Designing a minibinder against a DUF3577 domain-containing protein

The target is a DUF3577 domain-containing protein from Enterobacterales.

Target sequence: MTTHTERKYFDLHTRGLGYVNRLRTVTPKKGSPFMACTIAALRGTVSEPEYTYIDVRVYNAQAVSLLEGCQDALEKKQKVLIAFSIGDIYPECFTYQAGPKKDQCGCSIKGRLIKITTIKIDGHEVYREGAGESQPTDA

Starting binder sequence: NFKIEDEGNAEYFEKLFNKLKAAFERGEPFDPDDFAEFVDMAVRYNGYEPSQVTVEKFKAYLRQ

Here is the predicted structure of the unmutated complex.
């Protein structure tokens, strides 16, 4: 039985470090505008990093506020690295509309950005969850 | 041809394409970060290989 004051989610969570790309507001044909971005999530070894790209929607108010605080840095082409939690990842198939693979299926990973625990801009920490009480562990 | 139908990405890609086209029309070099992002999106959402979307090939496309 779900509570009247909150909606419960399953714990399909993906956590990691990644660079924020293409921060934007999407105005859908139906519904309210929402914030979106693409996370270049770091995978592999630190010495030979690889990326997994995840297209996320951002509905959590704190995450929205934090990313709005990064807009100037992103416009200046600074590297914005976040420690994230993404919920409900799933593959979304699409058909290539142009190019050498036109009419073939491609796939992107979609998810919901639910939490940011740290933010670094060009290697400098600008946000950490719980700052001002005790320093929490890094994400 | 460079087009994305995904609702979350289509407008961004079109704006990026038009920004690069405007720089080309002014005779200006492409912003390297803008062009790199354009290539990344063309590879990911249009199925190109990076070697198919070089500065020179894109300029040739825009001249048509």
């Amino acid at each position: 039985m779900t509570t009247h004051t909150e909606r419960k989610y399953f714990d399909l969570h993906t956590r990691g470090l990644g660079y924020v790309n293409r921060l934007r507001t999407v105005t859908p044909k139906k519904g309210s505008p929402f914030m979106a971005c693409t996370i270049a999530a770091l995978r592999g070894t630190v010495s030979e990093p690889e990326y997994t790209y995840i297209d996320v929607r951002v509905y959590n108010a704190q995450a929205v506020s934090l990313l709005e605080g990064c807009q100037d840095a992103l416009e200046k082409k600074q590297k914005v690295l976040i420690a994230f939690s993404i919920g409900d990842i799933y593959p979304e198939c699409f058909t290539y509309q142009a190019g050498p693979k036109k009419d073939q299926c491609g796939c992107s990973i979609k998810g919901r950005l639910i939490k940011i625990t740290t933010i670094k801009i060009d290697g400098h920490e600008v946000y950490r969850e719980g700052a001002g009480e005790s320093q929490p562990t890094d994400a | 041809n460079f087009k994305i139908e995904d609702e979350g990405n289509a407008e961004y890609f079109e704006k990026l394409f038009n920004k690069l086209k405007a720089a080309f029309e002014r005779g200006e070099p492409f912003d390297p970060d803008d062009f790199a992002e354009f290539v990344d999106m063309a590879v990911r959402y249009n199925g190109y290989e990076p070697s198919q979307v070089t500065v020179e090939k894109f300029k040739a496309y825009l001249r048509q």

Nothing here is measured in an assay; all structures and effects on binding are computed predictions.

The first variant changes binder glycine 47 to tyrosine, and the predicted effect on binding is negative. Gly47 sits in a loop that only grazes target Tyr96, Pro100 and Lys101. With tyrosine there, the binder cannot be placed reliably, which suggests that the loop needs glycine's small size or backbone freedom. The starting design remains the running best.

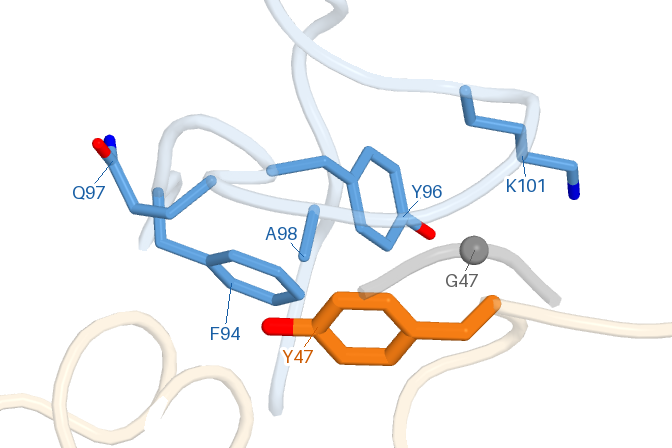
Glycine 47 to tyrosine, with the old side chain in gray, the new one in orange, and target Phe94, Tyr96, Gln97, Ala98 and Lys101 in blue. Each close-up shows one of several predicted models, with close polar atoms joined by dashes; some don't hold up in repeat predictions, and the text doesn't count them.

With aspartate 6 changed to phenylalanine, predicted binding weakens sharply. In a binder loop, Asp6 forms a salt bridge with target Lys110, although it also lies near the negative Glu92. The variant has no dependable pose, but losing the bridge plausibly costs more than relieving the repulsion gains.

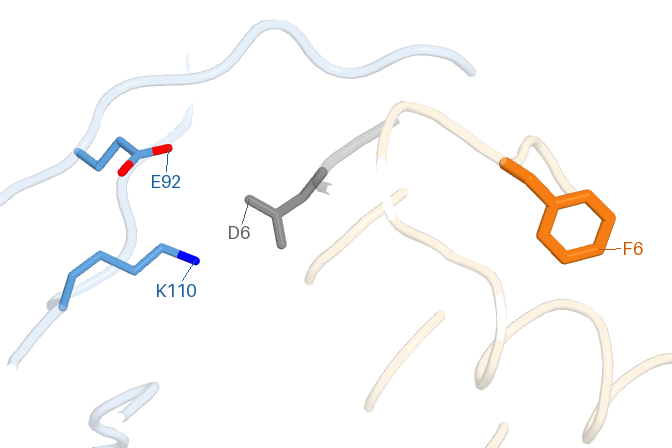
Aspartate 6 to phenylalanine, overlaid on the earlier pose, with target Glu92 and Lys110.

Changing methionine 41 to glutamine decreases the binder's predicted affinity. Met41, in the second helix, rests against target Arg22, whereas the glutamine variant has no clear placement. An arginine has a hydrocarbon stem below its charged tip, and a polar amide may suit that surface less well than methionine does.

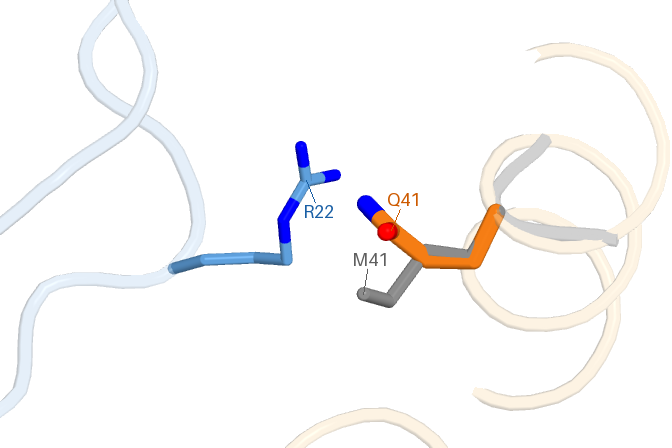
Methionine 41 to glutamine, overlaid on the earlier pose, with target Arg22.

With aspartate 34 changed to glycine, the modelled binder appears to hold the target about as tightly. The second helix loses a salt bridge to target Lys77, and glycine makes no lasting contact, while binder Gln52 settles against target Pro100. The bridge seems dispensable, or its loss is offset. The substitution is not carried forward.

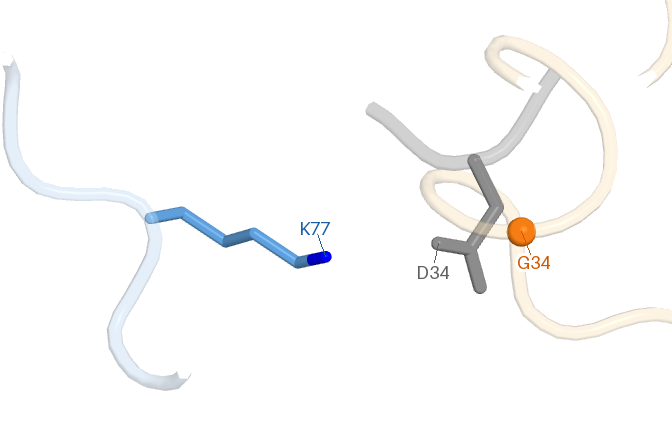
Aspartate 34 to glycine, with target Lys77.

The predicted effect of changing methionine 41 to tryptophan is strongly negative. Methionine's packing against target Arg22 gives way to an uncertain pose. Since both polar glutamine and bulky tryptophan fare worse, this position probably calls for a slim, flexible, nonpolar side chain.

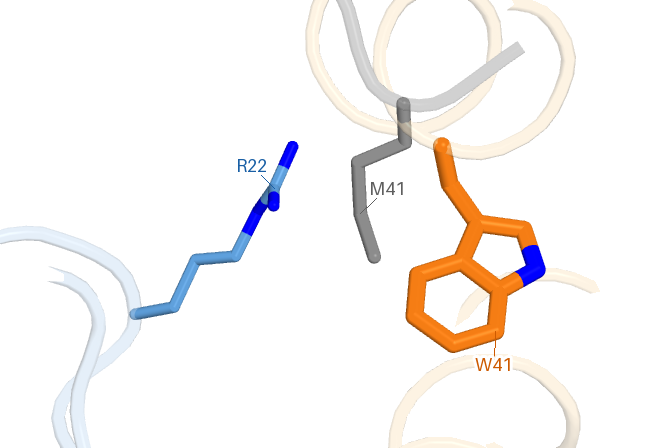
Methionine 41 to tryptophan, with target Arg22.

With aspartate 33 changed to glutamate, predicted binding holds steady. Asp33, in the binder's second helix, already lies against target Lys77. The longer glutamate keeps that contact and adds a salt bridge, and binder Gln52 again meets target Pro100. Neither adding nor removing a bridge to Lys77 seems to matter much, and the running best is unchanged.

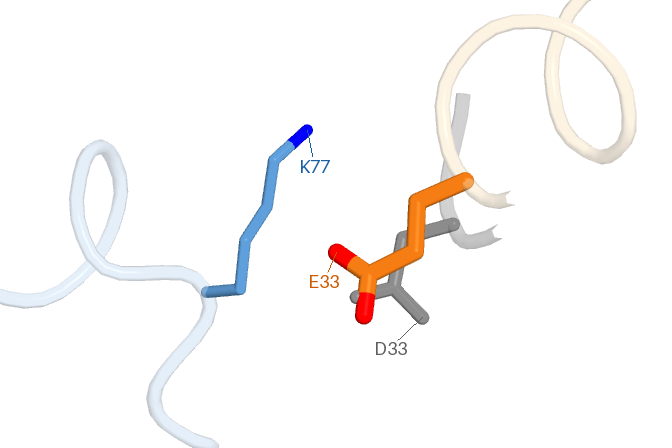
Aspartate 33 to glutamate, with target Lys77.

Changing aspartate 6 to arginine lowers the predicted affinity. No reliable pose emerges, but the substitution puts a positive charge where the binder had paired with target Lys110. Arginine could in principle pair with target Glu92 instead, yet both replacements of Asp6 point to the lysine as the more valuable partner.

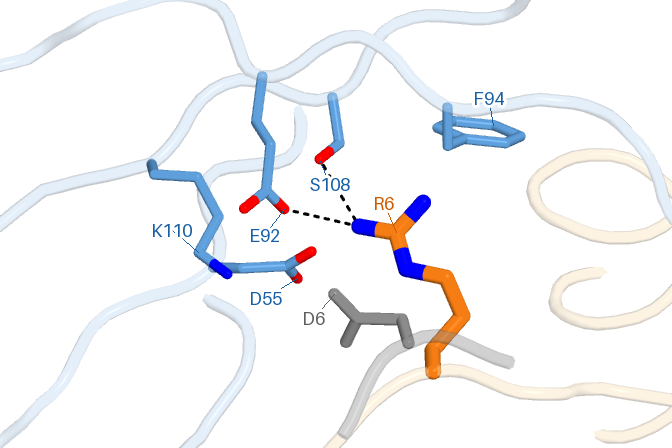
Aspartate 6 to arginine, with target Asp55, Glu92, Phe94, Ser108 and Lys110.

With two substitutions, aspartate 40 to phenylalanine and arginine 44 to tryptophan, the binder is predicted to bind less tightly. In its second helix, Asp40 forms a salt bridge with target Arg22, while Arg44 lies against target Tyr53, close to Arg22's like charge. The doubly aromatic variant cannot be positioned with confidence. Lost charge pairing or added bulk could be responsible, and neither substitution can be blamed alone.

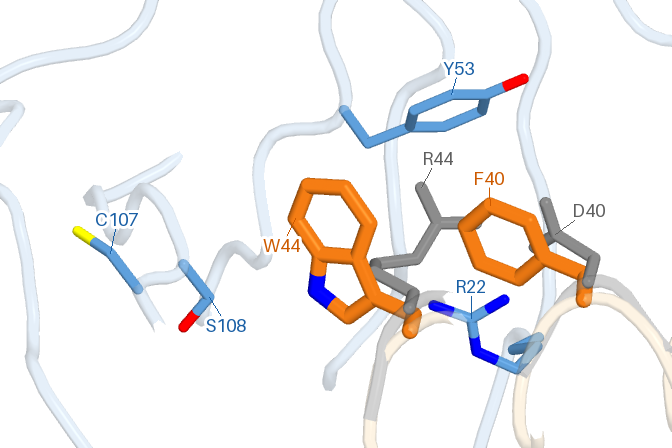
Aspartate 40 to phenylalanine and arginine 44 to tryptophan, with target Arg22, Tyr53, Cys107 and Ser108.

The combined effect of tyrosine 45 to valine and glutamine 52 to methionine on predicted binding is strongly negative. Tyr45, in the binder's second helix, hydrogen bonds to target Asp55 and packs against Phe94, while the binder's loop residue Gln52 only brushes target Pro100. The new pose is unresolved. Valine has neither tyrosine's reach nor its hydroxyl, making it the likelier cause, though this variant does not isolate it.

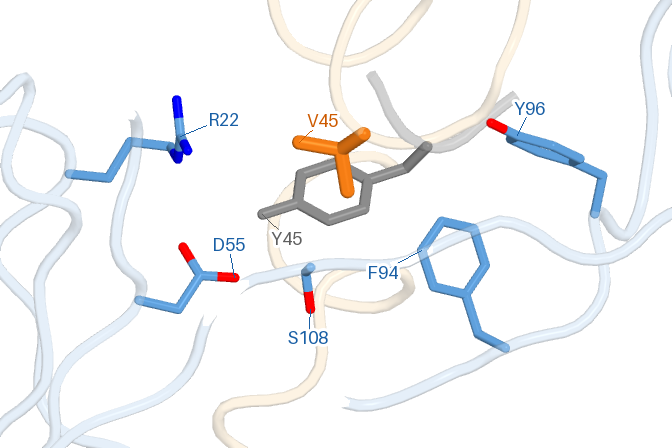
Tyrosine 45 to valine, overlaid on the earlier pose, with target Arg22, Asp55, Phe94, Tyr96 and Ser108.

With glutamate 5 changed to phenylalanine, computed binding stays about level. Either side chain at this binder loop position rests against target Gln97, so the contact seems to tolerate very different chemistry. The starting design is still the running best.

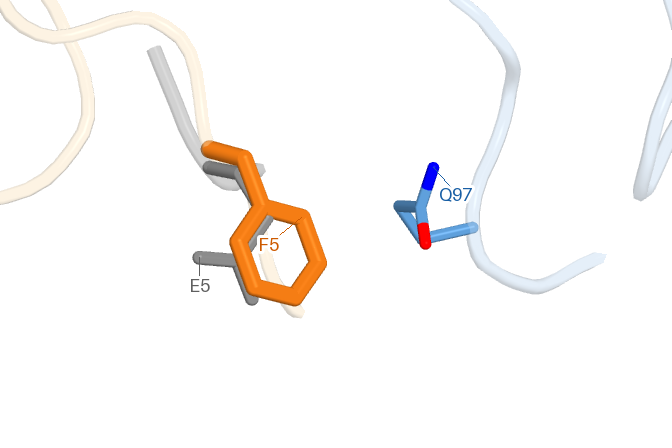
Glutamate 5 to phenylalanine, with target Gln97.

Changing glutamate 11 to glutamine together with asparagine 46 to valine increases the predicted affinity. In the binder's first helix, Glu11 has no consistent partner, whereas Gln11 hydrogen bonds to the backbone of target Thr27. An amide can donate a hydrogen bond, which a carboxylate cannot. In the second helix, Asn46 skims target Tyr96, Ala98, Gly99 and Pro100, and Val46 skims only Tyr96 and Ala98. Elsewhere, binder Lys3 and Glu5 gain packing against target Gln97 and Phe94 respectively, and binder Arg44 gains a backbone hydrogen bond to target Tyr96. The credit cannot be divided, and both substitutions enter the running best.

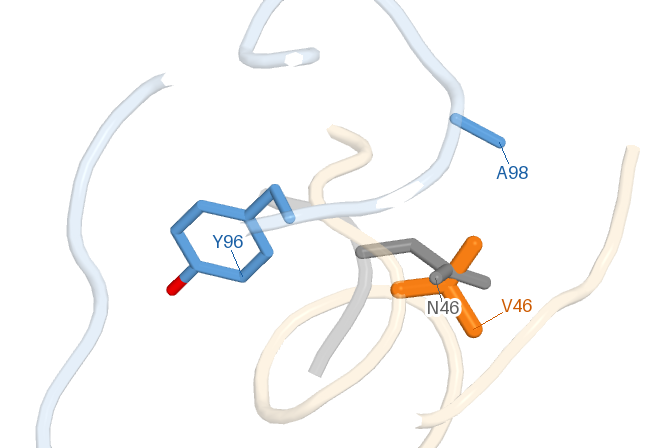
Asparagine 46 to valine, with target Tyr96 and Ala98.

With valine 43 changed to tyrosine, the binder is expected to bind about as tightly. Val43, in the second helix, has only glancing contact with target Tyr96, and tyrosine adds an equally faint touch on target Lys101. The larger ring apparently finds little to grip, and valine stays.

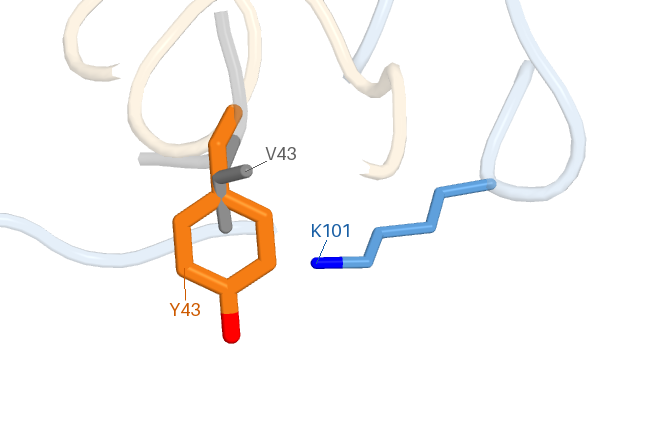
Valine 43 to tyrosine, with target Lys101.

The predicted effect of changing glutamate 37 to aspartate is positive. From the binder's second helix, either residue forms a salt bridge with target Arg22, so the contacts do not explain the gain. A shorter side chain may give up less freedom on binding, but that is conjecture. Asp37 joins the running best.

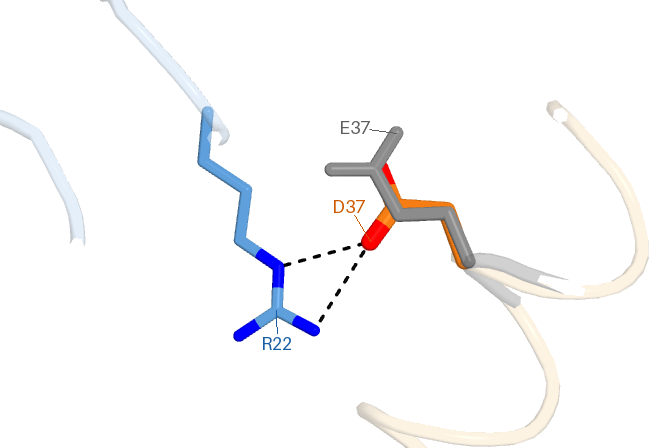
Glutamate 37 to aspartate, with target Arg22.

With tyrosine 12 changed to arginine, predicted binding weakens greatly. Tyr12, in the binder's first helix, lies against target Arg22 and Arg24, and aromatic rings generally pair well with arginine. The variant has no trustworthy pose, plausibly because it trades that packing for a positive charge among positive neighbours.

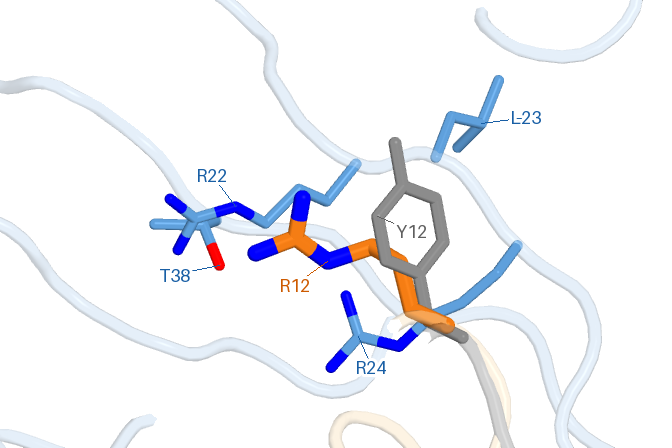
Tyrosine 12 to arginine, overlaid on the earlier pose, with target Arg22, Leu23, Arg24 and Thr38.

Changing aspartate 40 to glutamate along with tyrosine 48 to leucine decreases the predicted affinity. Binder Glu40 keeps the salt bridge to target Arg22. In the binder's loop, however, Tyr48 packs against target Gly99 and Pro100, whereas Leu48 scarcely reaches Pro100. The variant falls behind even though binder Arg44 no longer sits near the like charge of Arg22. Lost ring packing is a reasonable explanation, but the longer acid may also contribute.

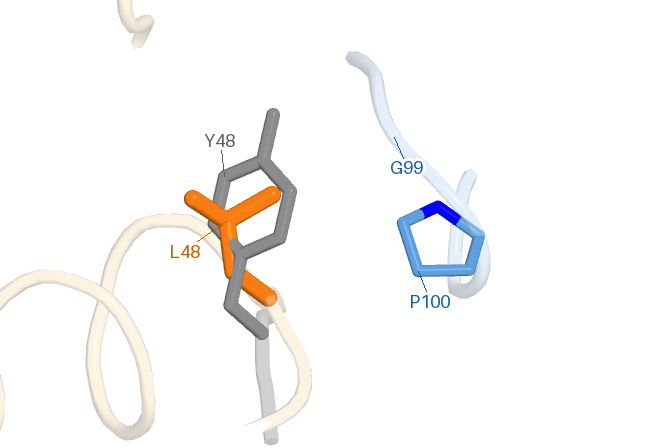
Tyrosine 48 to leucine, with target Gly99 and Pro100.

With glycine 8 changed to aspartate, the modelled binder appears to bind more tightly. This loop position keeps its backbone hydrogen bond to target Arg24, and the new side chain packs against target Phe34 and forms salt bridges with Arg57 and Lys110. Matching that positive patch probably explains the gain. Elsewhere, the backbone of binder Val46 now hydrogen bonds to the backbones of target Gln97 and Ala98. On the other hand, binder Asp6 comes near the like charge of target Asp55, and binder Lys3, Glu5 and Tyr48 lose their packing against target Gln97, Phe94 and Pro100 respectively. Asp8 is kept.

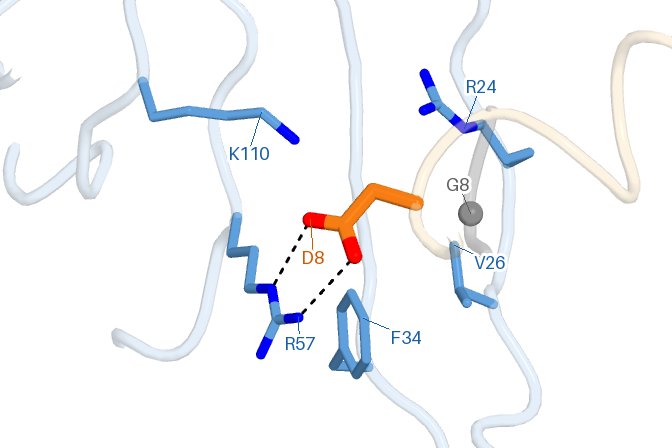
Glycine 8 to aspartate, with target Arg24, Val26, Phe34, Arg57 and Lys110.

The best design overall therefore carries glycine 8 to aspartate, glutamate 11 to glutamine, glutamate 37 to aspartate and asparagine 46 to valine. It is predicted to bind far better than the starting design, and its interface is modelled with confidence.

Final binder sequence: NFKIEDEDNAQYFEKLFNKLKAAFERGEPFDPDDFADFVDMAVRYVGYEPSQVTVEKFKAYLRQ

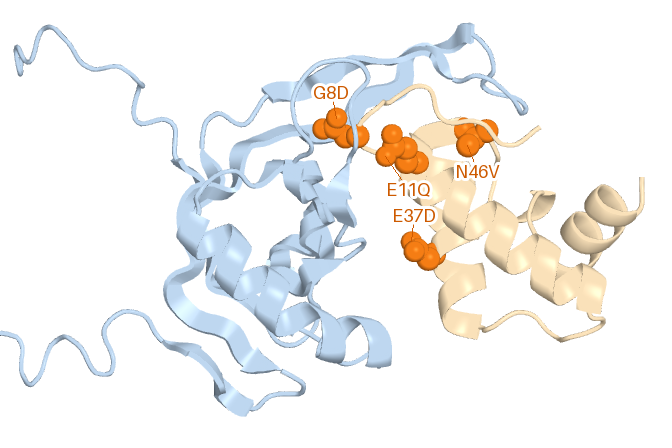
The whole final complex, with the target in pale blue, the binder in pale orange, and side chains that differ from the start as orange spheres.

Against this target, the predictions favor a binder that meets positive side chains with acids and well-fitted packing. Binder Asp6 and Asp8 pair with target Lys110, and Asp8 also reaches Arg57. Around target Arg22, the preferred binder residues are aspartate rather than glutamate at 37, a flexible nonpolar methionine at 41, and an aromatic tyrosine at 12, which also lies against target Arg24.

Paired substitutions give less direct support for keeping binder Asp40 and Arg44, Tyr45 against target Asp55 and Phe94, and Tyr48 against the target loop around Gly99. Binder Gln11 and Val46 are favored together, and both hydrogen bond to the target's backbone in the final complex. Binder positions 5, 33, 34 and 43 tolerate the substitutions tried without benefiting from them. The predictions argue against removing the acid at 6, placing a positive charge at 12, making 41 polar or bulky, or putting a large ring in place of Gly47.